User: My target is the translation elongation factor EFTu-like domain-containing protein: MPSGASLEEVGIITHYFPKVYAAVVKLTKGSLSVGDKIVIKGHTSDFKEKVESIQLDHAPIQKAEQGAEIGLKVKSKVREHDVVYKILT

My starting minibinder is: NSPQEEREARMDPEEERLVAKAAAPILEGKGGEEGENARLLRRVLADVRFRVILRKGLRSAMEAYGSEEAVISRAQLFLATLIAAMRRALQ

In silico complex, binder last:
């Protein structure tokens, strides 16, 4: 977890596709927007990235609300149950 | 499945080629989690309702992006979300 940053838990990883660097996130606790900076953290994961796009069903969207299950590209390996945080400044 | 849904699921040769390219890395998965992803994706690609959704998303990506690489990358996100939906449907 980054020191000195404010973090908001927004959801969890529910599925990971290593060969295409994609993950599915269930937004259990908050919302997520294109442009947000996130931390994905679990037992073996701890990295930051910027959300470049959010996939919901058949279309890209700019903002996903709590309750949505969305697709994201991820720059590093994640595991099911890893936690996704939005970085607040 | 209605005859209308079957027509809506039908893809032209370019769409089929792009789907095949997007799906190939996932379909190559063997054993464990990667093997399960491959099996689920085969179910997604065979399901007429999921194919209708995929065709819509692929066409939208083709209109939005100017490169095949970008369209394939977007299609892979579509496939990921549909695989997750198929996993839930089979539980």
């Amino acid at each position: 977890m980054p020191s000195g940053a404010s973090l908001e838990e927004v959801g969890i990883i529910t599925h990971y596709f290593p060969k295409v660097y994609a993950a599915v996130v269930k937004l259990t606790k908050g919302s997520l927007s294109v442009g947000d900076k996130i931390v994905i953290k679990g037992h073996t994961s701890d990295f930051k990235e910027k959300v470049e796009s959010i996939q919901l069903d058949h279309a890209p969207i700019q903002k996903a609300e709590q309750g949505a299950e969305i697709g994201l590209k991820v720059k590093s390996k994640v595991r099911e149950h890893d936690v996704v945080y939005k970085i607040l400044t | 499945n209605s005859p209308q849904e079957e027509r809506e699921a039908r893809m032209d040769p370019e769409e089929e080629r792009l789907v095949a390219k997007a799906a190939a890395p996932i379909l190559e998965g063997k054993g464990g989690e990667e093997g399960e992803n491959a099996r689920l994706l085969r179910r997604v690609l065979a399901d007429v309702r999921f194919r209708v959704i995929l065709r819509k998303g692929l066409r939208s990506a083709m209109e939005a992006y100017g490169s095949e690489e970008a369209v394939i990358s977007r299609a892979q996100l579509f496939l990921a979300t549909l695989i997750a939906a198929m996993r839930r449907a089979l539980q």

How does it sit on the target?

Model: All structures and binding outcomes here are computed, not measured. Binder helix 5 lies across the target's strands, with L77 against target Q55, L72 and K73, A80 and I83 against target F17, and A84 against target V24. Binder Q76 hydrogen-bonds to target K73, while R87 and R88 form salt bridges with target E80 and E69. Helices 2 and 3 meet the target stretch from H15 to V20.

Each variant is compared with the parent, meaning the best design so far.

User: I'm worried R74Q might wreck binding. Should I be?

Model: No, predicted binding is about the same. Binder R74, in helix 5, hydrogen-bonds to target Q55 and rests against P60. The shorter glutamine only grazes that patch, while binder L77 and F78 gain contacts with target A22 and A59. The arginine seems dispensable, but the parent stays.

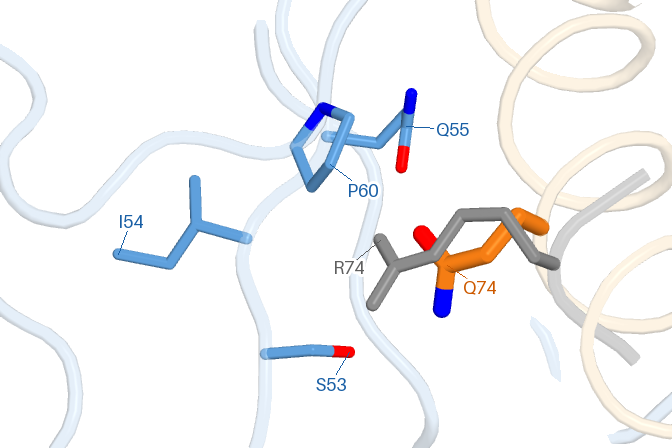
R74Q is shown with the old side chain gray, the new one orange, and target S53, I54, Q55 and P60 blue. Here and below, any dashes link polar atoms that lie close in one sampled model; the text follows the consensus of the predictions, so the two can differ.

User: What happens to affinity when K56R is introduced?

Model: Predicted affinity holds steady. Neither side chain at this helix 4 position keeps contact with the target, and both are positively charged.

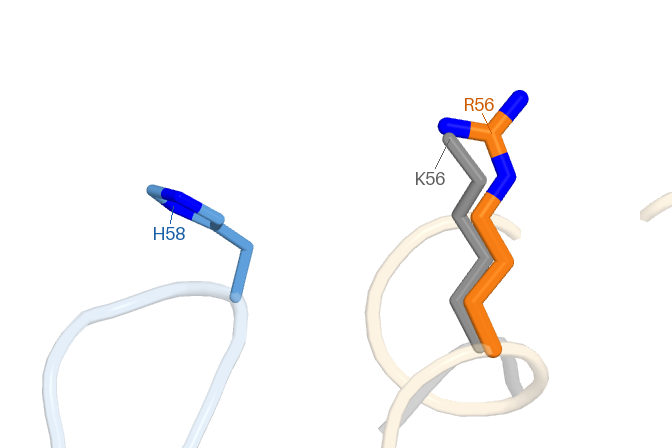
K56R is shown with target H58.

User: Classify T81R as affinity-enhancing, affinity-reducing or neutral.

Model: Affinity-reducing, by prediction. In helix 5, T81 rests against target Q55. Arginine also reaches target L56, I70 and G71 and hydrogen-bonds to the backbones of Q55 and E69. Those added contacts don't explain the decline, though confining a long, charged side chain may be costly.

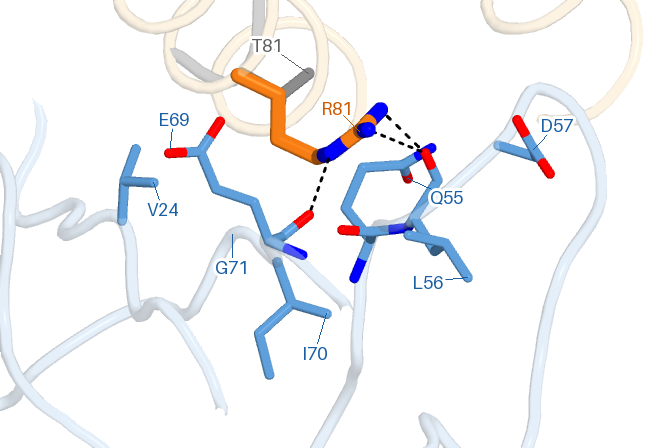
T81R is shown with target Q55, L56, E69, I70 and G71.

User: Does R88M hold on to the target more tightly?

Model: Seemingly not; its modelled grip loosens. Uncharged methionine only brushes target E69, giving up the salt bridge from helix 5, which is the likely cause. Binder N37 also loses its hydrogen bond to the target's Y16 backbone.

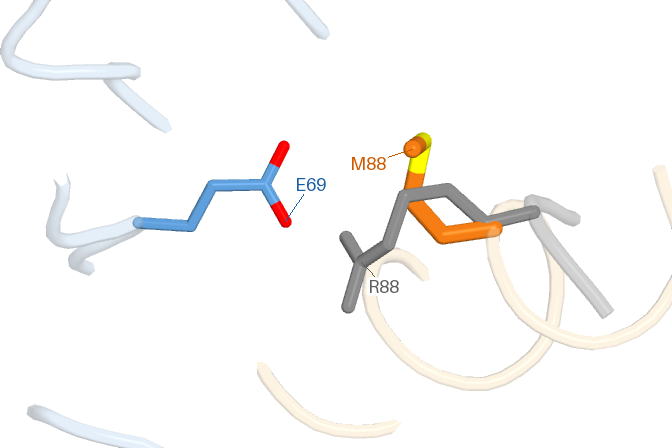
R88M is shown with target E69.

User: Does R74N improve recognition of the target?

Model: No, predicted recognition is unaffected. Asparagine gives up arginine's contacts with target Q55 and P60. Binder L77 gains target A22, while binder E34, N37 and R87 lose polar interactions, suggesting that those are not essential either.

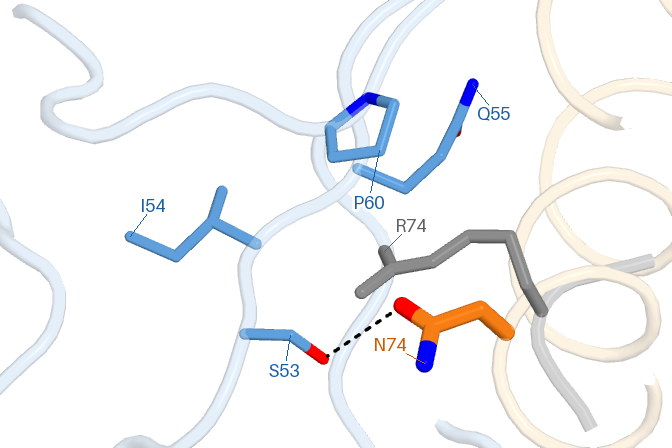
R74N is shown with target S53, Q55 and P60.

User: Would E33W be a stronger or weaker candidate?

Model: Weaker, the prediction suggests. E33, in helix 3, skims target Y16, whereas tryptophan lies against both H15 and Y16. The extra contact leaves the decline unexplained, and the starting design remains the parent.

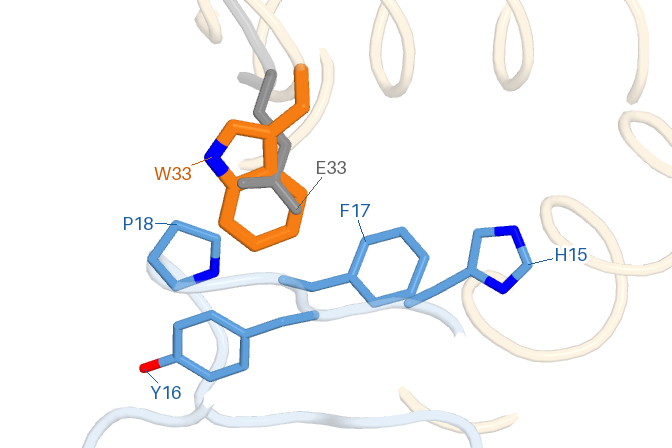
E33W is shown with target H15, Y16, F17 and P18.

User: Should I worry that A61I+L77V might wreck binding?

Model: No, it is predicted to enhance binding, and it becomes the parent. In helix 4, isoleucine lightly reaches target Q55 and P60, where alanine has no lasting contact. In helix 5, valine keeps target L72 and K73 but trades Q55 for G71. Binder N37, R74 and R87 lose hydrogen bonds. Compact valine may suit the strand surface beside a glycine, but neither replacement can be credited alone.

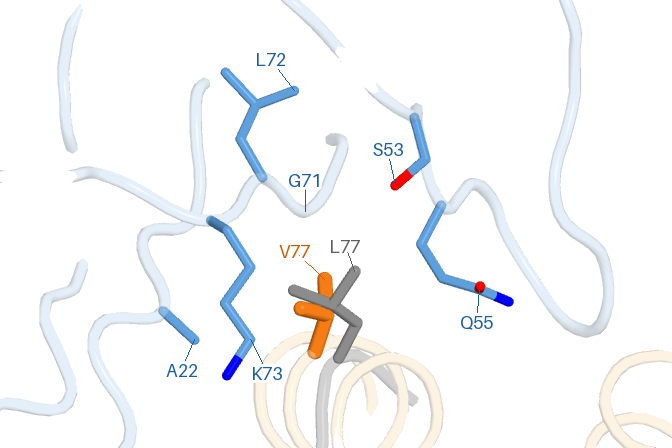
L77V is shown with target Q55, G71, L72 and K73.

User: What happens to affinity with Y65H+F78I?

Model: Computed affinity stays level, so neither replacement is kept. Binder loop residue 65 loses its faint touch on target S53. In helix 5, isoleucine keeps target Q55 but drops phenylalanine's contacts with D57 and H58. Among other shifts, binder K56 now meets target H58, perhaps compensating.

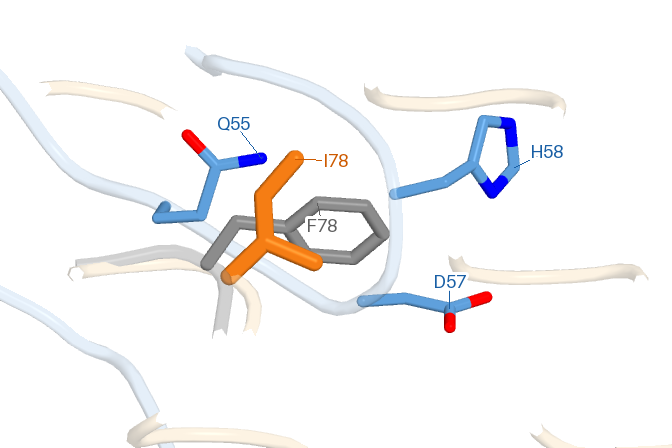
F78I is shown with target Q55, D57 and H58.

User: Is V77F+R88Y affinity-enhancing, affinity-reducing or neutral?

Model: Strongly affinity-reducing, by prediction. The binder cannot be placed reliably, so its new contacts are unknown. Phenylalanine may crowd valine's site on target G71, L72 and K73, and tyrosine cannot replace the salt bridge to target E69. Either or both could be responsible.

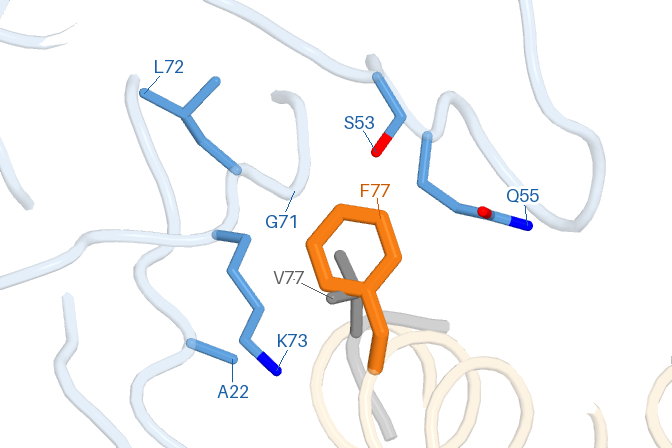
V77F is shown with target A22, G71, L72 and K73.

User: Does R74Y+A80E grip the target more tightly?

Model: Seemingly not; its predicted grip loosens greatly, and no trustworthy arrangement emerges. In the parent, R74 hydrogen-bonds to target S53 and A80 sits against target F17. A larger, charged glutamate plausibly suits that aromatic surface poorly, though the tyrosine may contribute too.

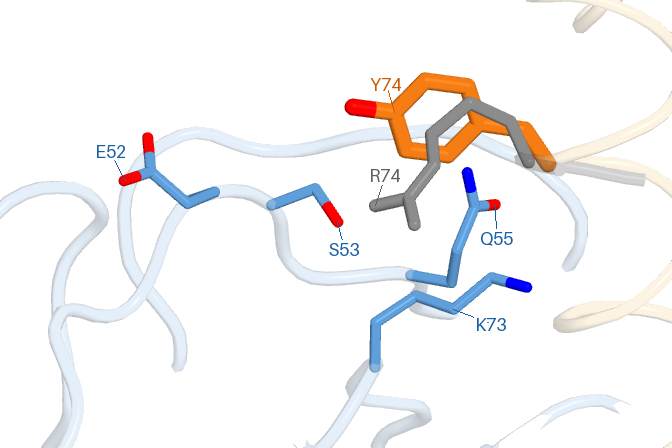
R74Y is shown with target E52, S53, Q55 and K73.

User: Does S60F confer better recognition?

Model: No, modelled recognition is essentially unchanged. S60, in helix 4, grazes target H58, A59 and P60. Phenylalanine settles against that proline, and binder I26 gains target F17, without evident benefit. Serine stays.

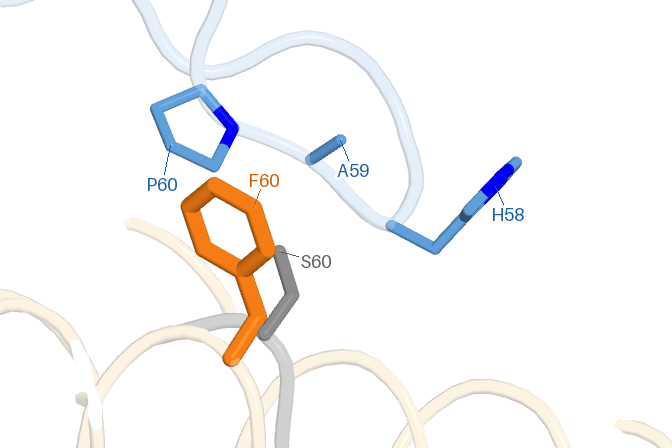
S60F is shown with target H58, A59 and P60.

User: Would A84V make a stronger or weaker candidate?

Model: Much stronger, according to the prediction, and it becomes the parent. In helix 5, alanine touches target H15 and V24, whereas valine touches H15 and F17. A slightly larger nonpolar side chain probably fills the space beside those rings better. Elsewhere, binder P25 gains target K19, binder E34 loses its salt bridge to that lysine, and binder R87 stops leaning on target H15.

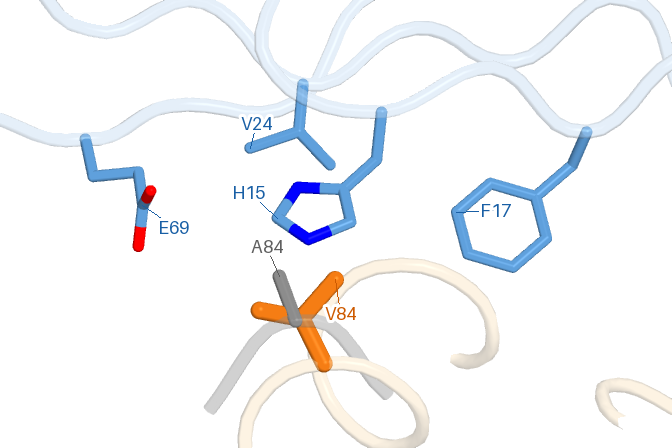
A84V is shown with target H15, F17, V24 and E69.

User: I'm worried S60A might spoil binding. Should I be?

Model: No, it is expected to leave binding alone. Serine and alanine both just skim target H58 and P60, so the hydroxyl appears to add little. The parent is unchanged.

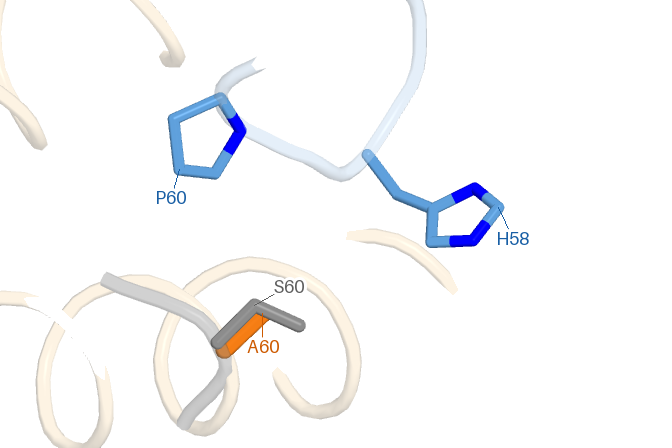
S60A is shown with target H58 and P60.

User: What does A85D do to affinity?

Model: Predicted affinity rises, and this variant becomes the parent. A85, in helix 5, has no stable target contact, while aspartate lightly touches target H58. Binder I53 also comes against H58, and binder R74 loses its hydrogen bond to target S53. The carboxylate may favor the histidine or help settle its loop, but such faint contact makes that uncertain.

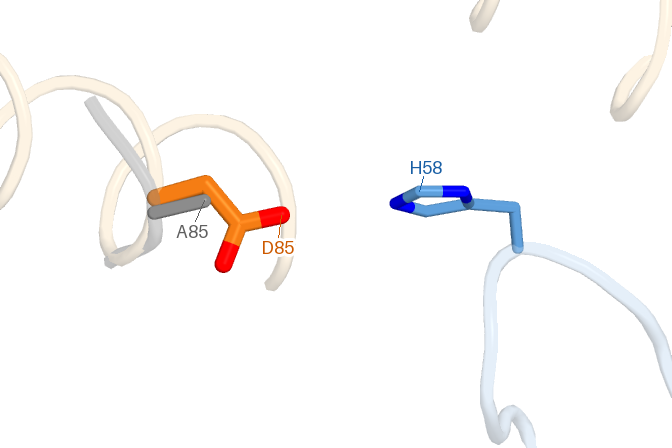
A85D is shown with target H58.

User: On this parent, would you classify S60A as enhancing, reducing or neutral?

Model: Neutral in predicted affinity, so it is not kept. Either side chain merely brushes target P60.

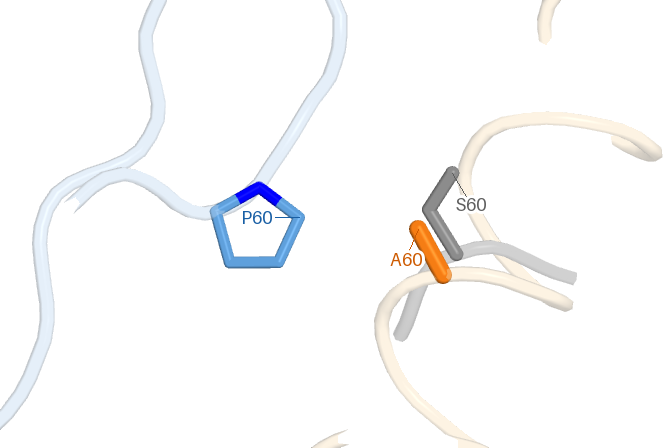
S60A is shown with target P60.

User: Does A22V+S60R hold the target more tightly?

Model: Seemingly not; its computed grip stays similar, and the parent stands. Binder position 22, in helix 2, loses its slight contact with target V20. Where serine grazes target P60, arginine hydrogen-bonds to the H58 backbone and lies against A59. Binder V77 also gains target A22. These changes may be minor or may offset each other.

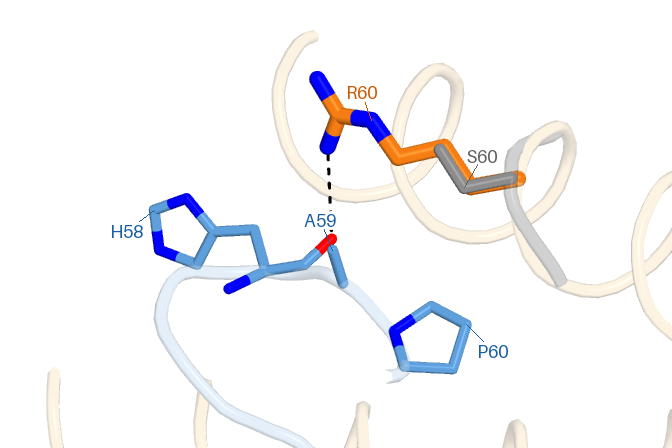
S60R is shown with target H58, A59 and P60.

User: Which design is best overall, and what does this target want from a binder?

Model: The best carries A61I+L77V+A84V+A85D, with a confidently modelled interface and far better predicted binding than the start: NSPQEEREARMDPEEERLVAKAAAPILEGKGGEEGENARLLRRVLADVRFRVILRKGLRSIMEAYGSEEAVISRAQVFLATLIVDMRRALQ

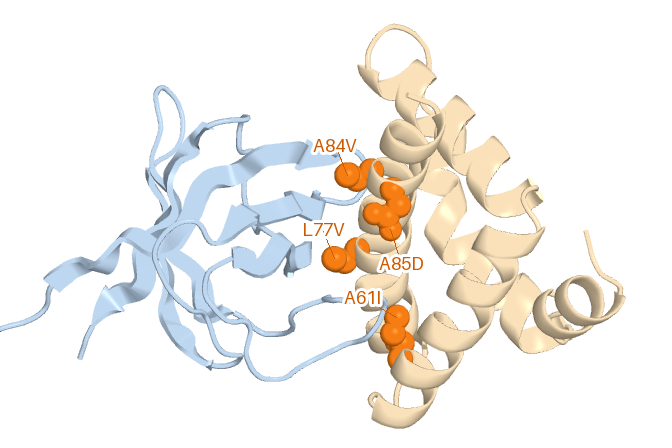
The final complex shows the target in pale blue and the binder in pale orange, with side chains that differ from the start as orange spheres.

The predictions favor a helix that lays compact nonpolar side chains across the target's strands. The clearest case is binder V84 against target H15 and F17, with binder A80 and I83 also covering F17. Binder V77, on target G71, L72 and K73, is favored together with I61, which meets target P60. Binder P25, I26 and Q76 cover target V20, and Q76 hydrogen-bonds to target K73, though no variant tests them.

Charge is favored in particular places: arginine at binder 88, paired with target E69, and aspartate at binder 85, near target H58. Binder position 60 tolerates varied side chains, and 74 accepts smaller polar ones.

The predictions argue against arginine at binder 81, tryptophan at 33 and losing the salt bridge at 88, and most strongly against the combinations V77F+R88Y and R74Y+A80E. On this surface, a side chain's fit appears to matter more than how many residues it reaches.